# Mutating an antibody against ribosomal protein eL22

The target was large ribosomal subunit protein eL22 from Schizosaccharomyces pombe.

Target sequence: MVKKNTKVSNKYIIDATAAVNDKIFDVAAFEKYLIDRIKVDGKTGNLGSSVVVSREGSSKIAVIAHIDFSGRYLKYLTKKFLKKHSLRDWLRVVSTKKGVYELRYYNVVVGNDEEEQ

Starting antibody Fv, with heavy chain (HC) and light chain (LC) each numbered sequentially: VH: EVQLVQSGAEVKKPGASVKVSCKASGYTFRNYIIHWVRQAPGQGLEWIGYIFPVLGSTTYRRKFQGRVTMTADTSTSTVYMELSSLRSEDTAVYYCAREPFRPRRRHYIDYWGQGTLVTVSS VL: DVQVTQSPSSLSASVGDRVTITCRSSQSIKDSNGYTYLSWYLHKPGKAPQLLIYEASKRASGVPDRFSGSGSGTDFTLTISSLQPEDFATYYCQQDRLGIATFGQGTKVEIK

Backbone model:
């Protein structure tokens, strides 16, 4: 007798398009960071088939979790990456819809109208 | 006066590596992205990749991934491009070129170095 | 990756002629904010390339008024309204949406 599992996989998207267009965000480095830093059973380097990190196009990262995995945890790791790479002063992580996060510039940073060099 | 001064011409054998330097002066180095572009004899311009020196972030064209490394030394305002496993097809003039960084603004290359001829021959 | 294709590959024209060069991208290079990631460069043998037009239609500093750019989305045009002897060069369009730059194959303009 085959029983259905109680958990369907969750897919998360991190959309870095604006930062990639501005050449400040390294998608490959972020992909590697997530692969190295996501904990499964309390351990890093333990993704196996439980969590899959991949690219979607040239400016987005997909995280597919077959285990209990929160969007809040992904948002936390994303913020840590931004801080590590000196991007936190410019970029915030915004939930645009369920399971989709976008890297957006702070509105205050847009005072760049005076920067005509 | 803005300057991007590149290292001199190089002659290399197939399989070797080359490291071209690009020293910037006359502007605020940290505010600019540095691109590398080459032109092989009789060919058009071919983009290789960029580095943003203040962040250390890089992006390379797929065909160069694994063979190219770009680095920067912000204390000397110098960018380097190293290309490994050289082949005769890598013979070209290599340019560094700057692009001003402005968040959420249009980007474009506004100044080019003089070029560095790299010749790969047996 | 986005490809850009120029037309024609070469042309000959007389001083004073209107010259038009086209550039087509394989997909739109306009972002959701309306910014267009297309530039035009002039390149003469033995010299570094020189920026002419950015954002599809904006002239770079010091570029004569006879140079103009137009277009949006996927179809772009560089126009030289009255060709001068110093305009003999190869012209390249370039896109860089999403941080990956692509140059067209070039258009060689020869003065008759």
């Amino acid at each position: 007798m085959v029983k259905k599992n109680t958990k369907v996989s969750n897919k998360y998207i991190i959309d870095a398009t604006a930062a990639v267009n501005d050449k400040i965000f390294d998608v490959a480095a972020f992909e590697k960071y997530l692969i190295d830093r996501i904990k499964v059973d309390g351990k890093t380097g333990n993704l196996g088939s439980s969590v899959v990190v991949s690219r979607e196009g040239s400016s987005k990262i997909a995280v597919i979790a077959h285990i209990d995995f929160s969007g809040r945890y992904l948002k936390y790791l994303t913020k840590k990456f931004l801080k590590k790479h000196s991007l936190r002063d410019w970029l915030r992580v915004v939930s645009t819809k369920k399971g989709v996060y976008e890297l957006r510039y702070y509105n205050v940073v847009v005072g760049n109208d005076e920067e005509e060099q | 006066e803005v300057q991007l001064v590149q290292s001199g011409a190089e002659v290399k054998k197939p399989g070797a590596s080359v490291k071209v330097s690009c020293k910037a002066s006359g502007y605020t180095f940290r505010n600019y992205i540095i691109h590398w572009v080459r032109q092989a004899p009789g060919q058009g311009l071919e983009w290789i990749g960029y580095i943003f020196p203040v962040l250390g972030s890089t992006t390379y064209r797929r065909k160069f991934q694994g063979r190219v490394t770009m680095t920067a030394d912000t204390s000397t305002s110098t960018v380097y491009m190293e290309l490994s496993s050289l082949r005769s097809e890598d013979t070209a003039v290599y340019y560094c070129a700057r692009e001003p960084f402005r968040p959420r603004r249009r980007h474009y290359i506004d100044y080019w170095g003089q070029g560095t001829l790299v010749t790969v021959s047996s | 990756d986005v490809q850009v294709t120029q037309s024609p590959s070469s042309l000959s024209a007389s001083v004073g002629d209107r010259v038009t060069i086209t550039c087509r991208s394989s997909q739109s290079i306009k972002d959701s904010n309306g910014y267009t990631y297309l530039s035009w460069y002039l390149h003469k043998p033995g010299k570094a390339p020189q920026l002419l037009i950015y954002e599809a239609s904006k002239r770079a500093s010091g570029v004569p008024d006879r140079f103009s750019g137009s277009g949006s989305g996927t179809d772009f045009t560089l126009t030289i309204s009255s060709l001068q002897p110093e305009d003999f060069a190869t012209y390249y369009c370039q896109q860089d949406r999403l941080g990956i730059a692509t140059f067209g194959q070039g258009t060689k303009v020869e003065i008759k």

All structures and effects described here were computed, and none was confirmed by experiment.

## The loops around target Asn21 and Lys23

The first candidate combined HC Y50P and HC P103W, and its predicted affinity was far lower than that of the starting design. HC Tyr50, in CDR-H2, had rested against target Lys23, while HC Pro103, in CDR-H3, had lain against target Tyr105 and Val109. The mutant could not be placed reliably on the target. Proline removes tyrosine's aromatic surface and restricts the backbone, and tryptophan needs much more room than proline, so either mutation could have been responsible.

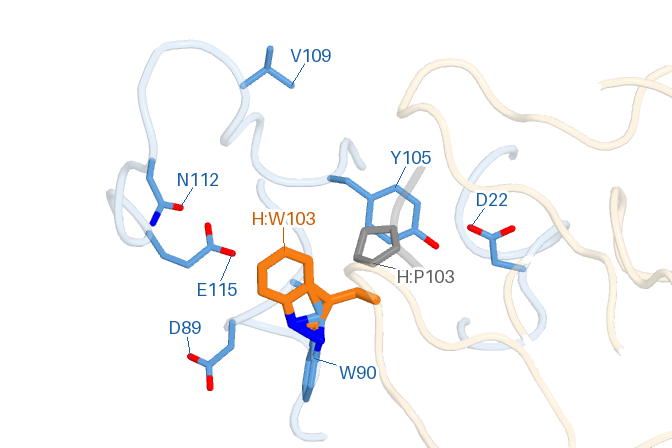
HC P103W, with the old side chain in gray, the new one in orange and target residues, including Trp90, Tyr105 and Val109, in blue. The close-ups each come from a single predicted structure, whose polar contacts are dashed; the text counts only contacts that most of the models share.

LC D31T, in CDR-L1, seemed not to matter for predicted binding. Aspartate and threonine both only grazed target Asn21, suggesting that the negative charge did little here. Elsewhere, HC Arg105 and HC Arg106 gained salt bridges to target Glu115 and Glu116, while LC Tyr37 lost its packing against target Asn21. The mutation was not kept.

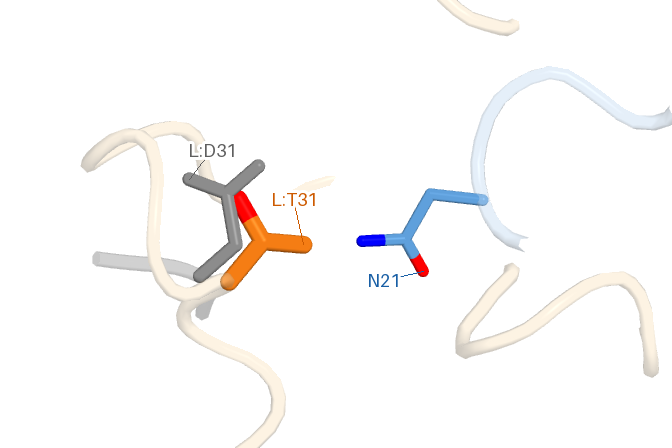
LC D31T beside target Asn21.

With HC I33L in place, the binder was predicted to underperform the starting design. This CDR-H1 residue lay against target Lys23 before and after, so the contacts did not explain the drop. Leucine is the same size as isoleucine but branches farther from the backbone, and it may have fitted the lysine's hydrocarbon stem less well.

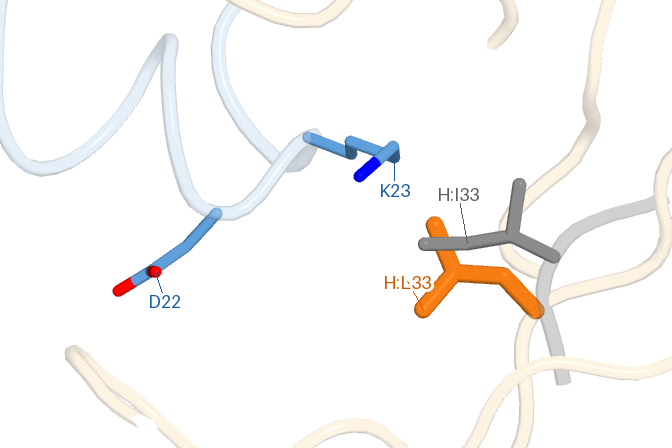
HC I33L with target Asp22 and Lys23.

## CDR-H3 and CDR-L3

HC P103N gave a binder expected to be far looser than the starting design. Where the proline had met target Tyr105 and Val109, there was now no dependable bound arrangement to inspect. Proline offers a compact nonpolar ring and limits the shapes a loop can take, and the polar, more flexible asparagine probably gave up both advantages. A change at this position alone was enough for a large predicted loss.

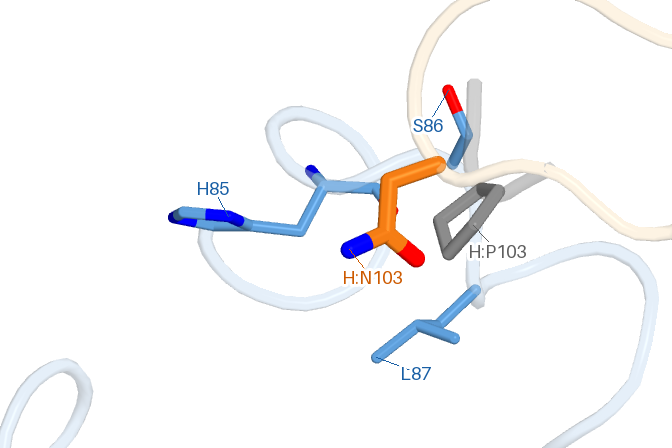
HC P103N, with the old binder laid onto the new pose, near target His85, Ser86 and Leu87.

What HC F101L did to modelled binding was weaken it. The phenylalanine, in CDR-H3, had pressed against target Ile24 and Trp90, whereas the mutant's position on the target was uncertain. Leucine is also hydrophobic, so the size or flat face of the ring may have been what suited this patch.

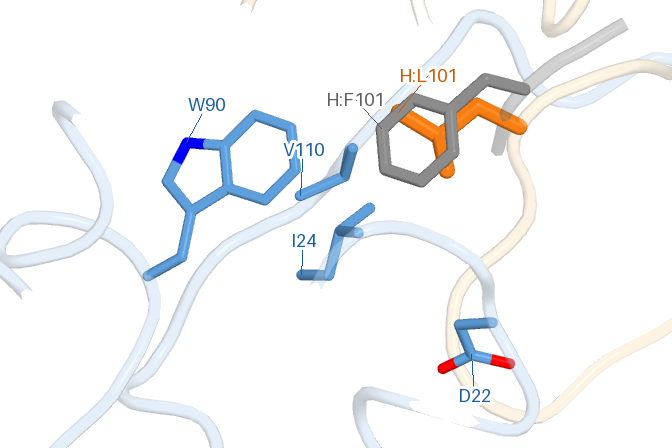
HC F101L with target Asp22, Ile24, Trp90 and Val110.

For HC R105G together with LC R97Y, predicted binding was higher. In CDR-H3, HC Arg105 had touched target Asp113 and hydrogen-bonded to its backbone, while the glycine merely brushed target Asp22. In CDR-L3, LC Arg97 had hardly reached target Thr17 and Asn21, but the tyrosine settled against Asn21. The ring may have given that amide a broad surface to lie on, or glycine may have eased a turn in the heavy-chain loop. Neither was tried alone, and both were carried forward in the best design so far.

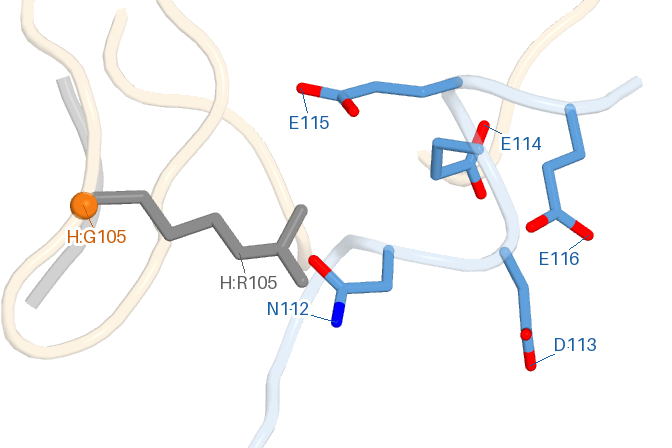
HC R105G with the target stretch from Asn112 to Glu116.

The LC G99A candidate's computed affinity was about the same as that of the best design so far. The glycine, in CDR-L3, had made glancing contact with target Val20, Asn21 and Lys23. Alanine, with its extra methyl group, packed against Val20, but LC Tyr97 no longer did so against target Asn21. The gain and loss may have cancelled, and glycine stayed.

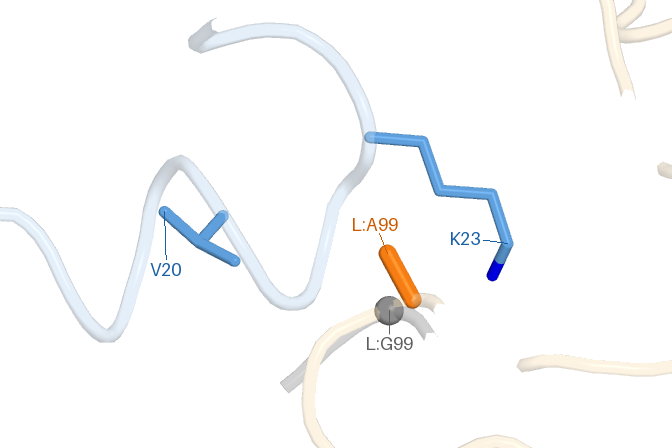
LC G99A with target Val20 and Lys23.

## Facing target Lys23, Ile24 and Trp90

HC F52R, in CDR-H2, seemed to hurt predicted binding. Arginine retained the phenylalanine's contact with target Ile24 and added a hydrogen bond to its backbone. However, the binder shifted, taking HC His35 off target Lys23 and HC Leu55 off target Ile24 and Leu87. A charged group probably suited this nonpolar patch poorly, and new contacts between HC Ser57 and target Asp26 did not make up the difference.

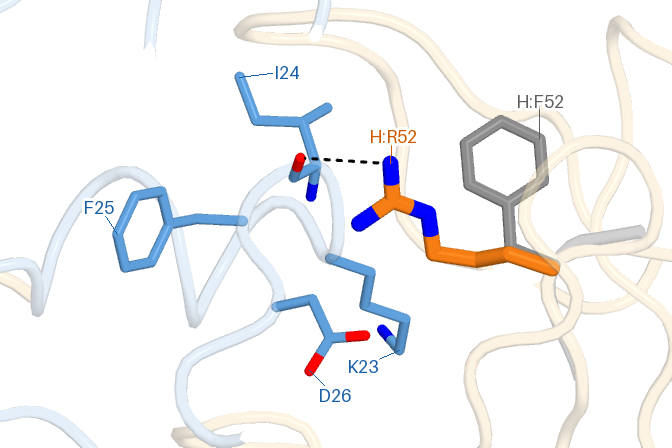
HC F52R, with the old binder laid onto the new pose, beside target Lys23, Ile24, Phe25 and Asp26.

With HC I33Y and LC L98Y in place, the binder was predicted to fall far short of the best design so far. HC Tyr33 stayed against target Lys23 and added a hydrogen bond to the backbone of target Asp22. LC Tyr98, in CDR-L3, kept the leucine's backbone hydrogen bond to target Asn21 and its contacts with target Ser58 and Ser59, and also reached Val20. Yet the binder moved, and HC Leu55 again left target Ile24 and Leu87. One or both bulky rings may have pushed the interface out of alignment.

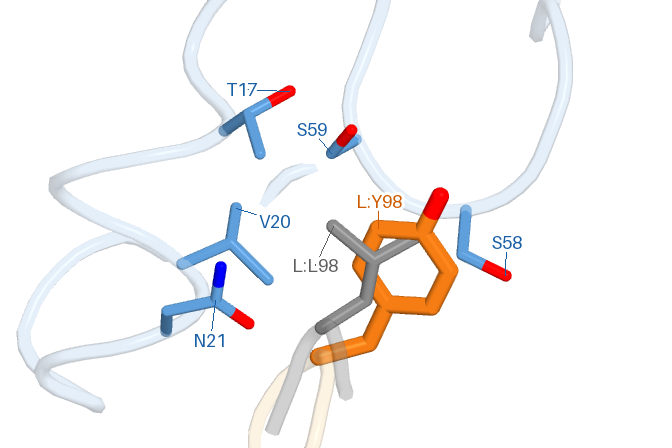
LC L98Y with target Thr17, Val20, Asn21, Ser58 and Ser59.

HC F101Y was predicted to bind more loosely than the best design so far. The phenylalanine had contacted target Ile24, Trp90 and Val110. Tyrosine kept the first two, met target Asp22 and hydrogen-bonded to target Tyr105, while HC His107 lost its hydrogen bond to the backbone of target Asn21. A hydroxyl must shed water to enter an interface, and the new bond may not have repaid that cost.

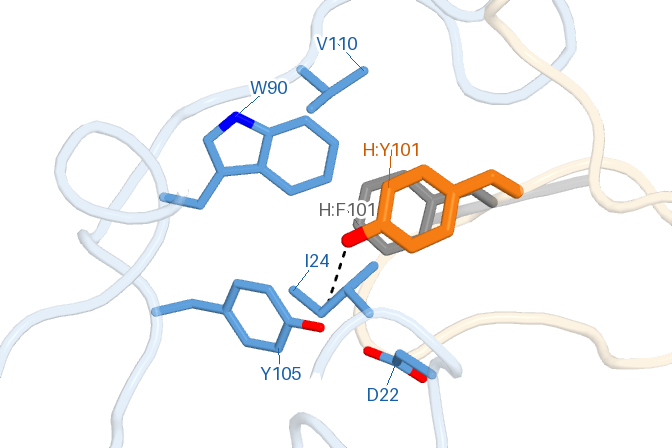
HC F101Y with target Asp22, Ile24, Trp90, Tyr105 and Val110.

The effect of HC I33T was to weaken modelled binding. Isoleucine had sat firmly against target Lys23, which the smaller, more polar threonine scarcely reached. Threonine branches at the same point as isoleucine, so branching alone was apparently insufficient. Taken with the leucine and tyrosine candidates, this suggested that size, shape and nonpolar surface all counted here.

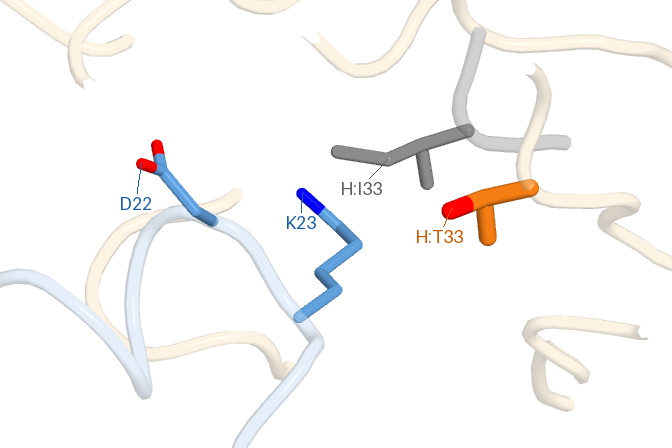
HC I33T with target Asp22 and Lys23.

For HC V54Y paired with HC F101L, computed binding was lower. HC Val54, in CDR-H2, had no consistent partner, whereas the tyrosine reached target Trp90. HC Leu101 held on to target Ile24 and Trp90 but not Val110. Nearby, HC Arg104 lost both its backbone hydrogen bond to target Asp22 and its packing against target Tyr105. The earlier result made HC F101L a plausible cause, although the separate effect of HC V54Y remained unknown.

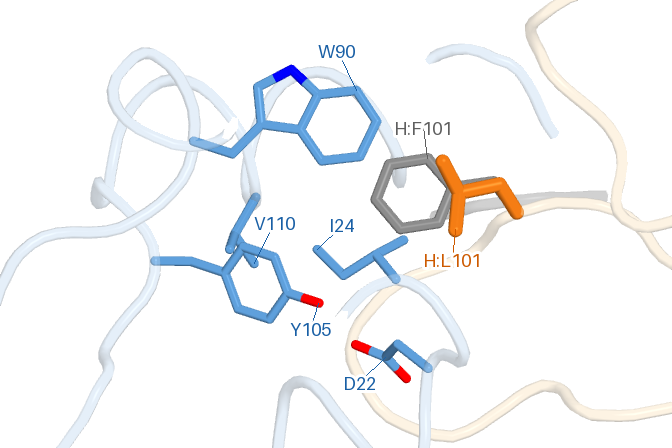
HC F101L with target Asp22, Ile24, Trp90, Tyr105 and Val110.

## Along CDR-H2 and the middle of CDR-H3

The HC G105H candidate's predicted affinity seemed level with that of the best design so far. Glycine had only skimmed target Asp22, while histidine lay against target Asp113 and hydrogen-bonded to it. HC Arg104 gained a salt bridge to target Glu116, but it and HC His107 lost hydrogen bonds around target Asn21 and Asp22. The loop appeared to exchange those contacts for others on the target's acidic tail with no net benefit, and glycine was retained.

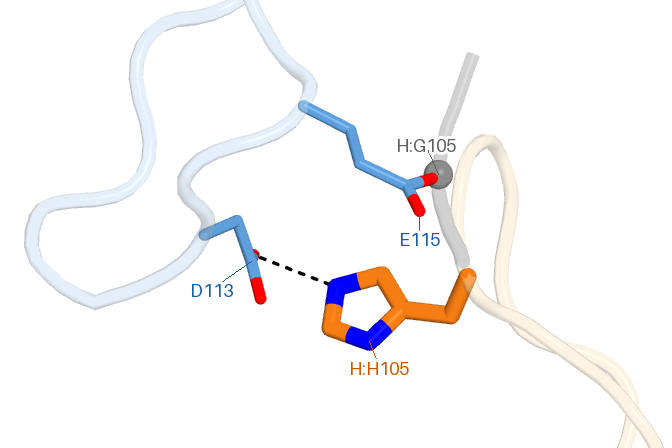
HC G105H with target Asp113 and Glu115.

HC Y50E seemed to hurt predicted binding badly. Tyrosine had flanked target Lys23, and although glutamate can pair with lysine, no trustworthy placement of this mutant emerged. The position probably needed a ring alongside the lysine's long side chain, consistent with the earlier candidate carrying proline here. Another acid may also have been unwelcome, since HC Glu99 and LC Asp96 had formed salt bridges with that lysine in the starting design.

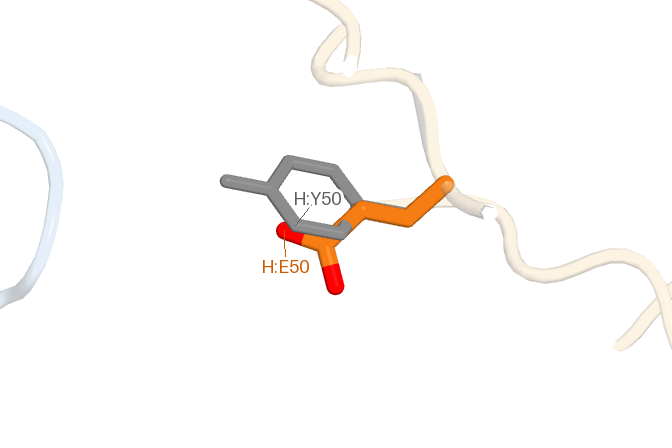
HC Y50E, with the old binder laid onto the new pose and no target residue close enough to be drawn.

With HC S57T in place, the binder slightly outperformed the best design so far in the predictions, and the mutation was kept. The serine, in CDR-H2, had lightly touched target Lys23 and Ile24. Threonine did likewise and also grazed target Asp26, while HC Leu55 lost its packing against target Leu87. The extra methyl group may have filled a little space, but such faint contacts offered no firm explanation.

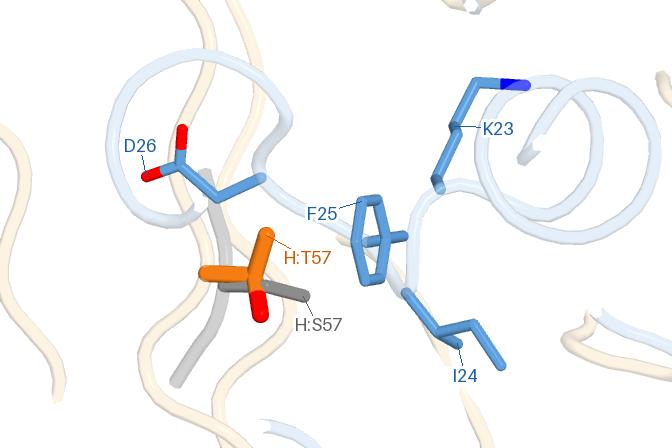
HC S57T with target Lys23, Ile24, Phe25 and Asp26.

HC R106P gave a binder expected to be tighter than the best design so far, and it too was carried forward. Neither arginine nor proline made a lasting contact with the target from this CDR-H3 position, so direct interactions did not account for the gain. Proline may have stiffened the loop in a shape that presented its neighbours, HC Arg104 and HC His107, to the target.

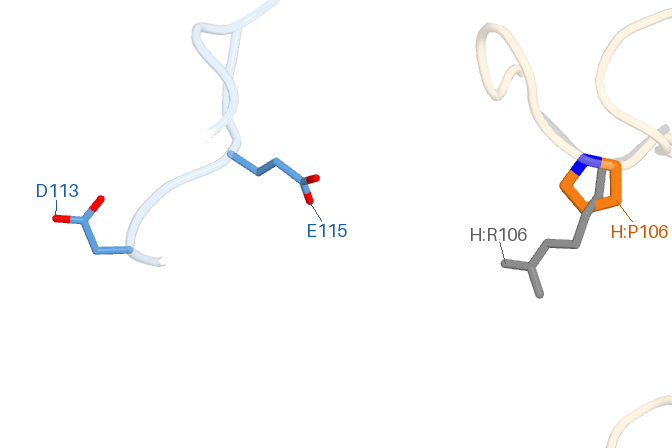
HC R106P with target Asp113 and Glu115.

## The interface as a whole

The best design overall carried HC S57T, HC R105G, HC R106P and LC R97Y. It was predicted to bind far better than the starting design, and its interface was modelled with confidence.

Final sequence: VH: EVQLVQSGAEVKKPGASVKVSCKASGYTFRNYIIHWVRQAPGQGLEWIGYIFPVLGTTTYRRKFQGRVTMTADTSTSTVYMELSSLRSEDTAVYYCAREPFRPRGPHYIDYWGQGTLVTVSS VL: DVQVTQSPSSLSASVGDRVTITCRSSQSIKDSNGYTYLSWYLHKPGKAPQLLIYEASKRASGVPDRFSGSGSGTDFTLTISSLQPEDFATYYCQQDYLGIATFGQGTKVEIK

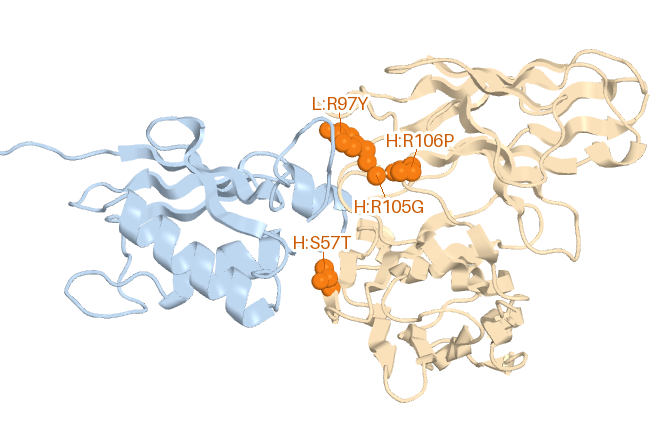
The whole final complex, with the target in pale blue, the binder in pale orange and the side chains that differ from the start as orange spheres.

The predictions favored a binder built around the target stretch from Asn21 to Ile24. Target Lys23 was met by acids at HC Glu99 and LC Asp96 and by close packing from HC Ile33, HC His35 and HC Tyr50. Isoleucine's particular shape was preferred at HC position 33, and the aromatic ring at HC position 50. Target Asn21 lay against LC Tyr37 and LC Tyr97, while HC His107 and the backbones of HC Arg104 and LC Leu98 supplied hydrogen bonds around target Asn21 and Asp22.

Beside this polar centre, the preferred contacts were nonpolar. HC Phe52, HC Leu55 and HC Phe101 covered the patch formed by target Ile24, Leu87 and Trp90, with HC Thr57 also resting against Ile24 in the final model. At HC position 101, phenylalanine fared better than leucine or tyrosine. CDR-H3 did best with proline at HC position 103, against target Tyr105, and another at HC position 106, while HC position 105 accepted glycine or histidine.

The predictions argued against replacing HC Tyr50 or HC Phe52 with charged residues, giving up HC Pro103, or enlarging HC Ile33 and LC Leu98 together. Extra contacts with the target's acidic tail brought no consistent reward, and new hydrogen bonds did not pay when the packing around target Lys23 and Ile24 was disturbed.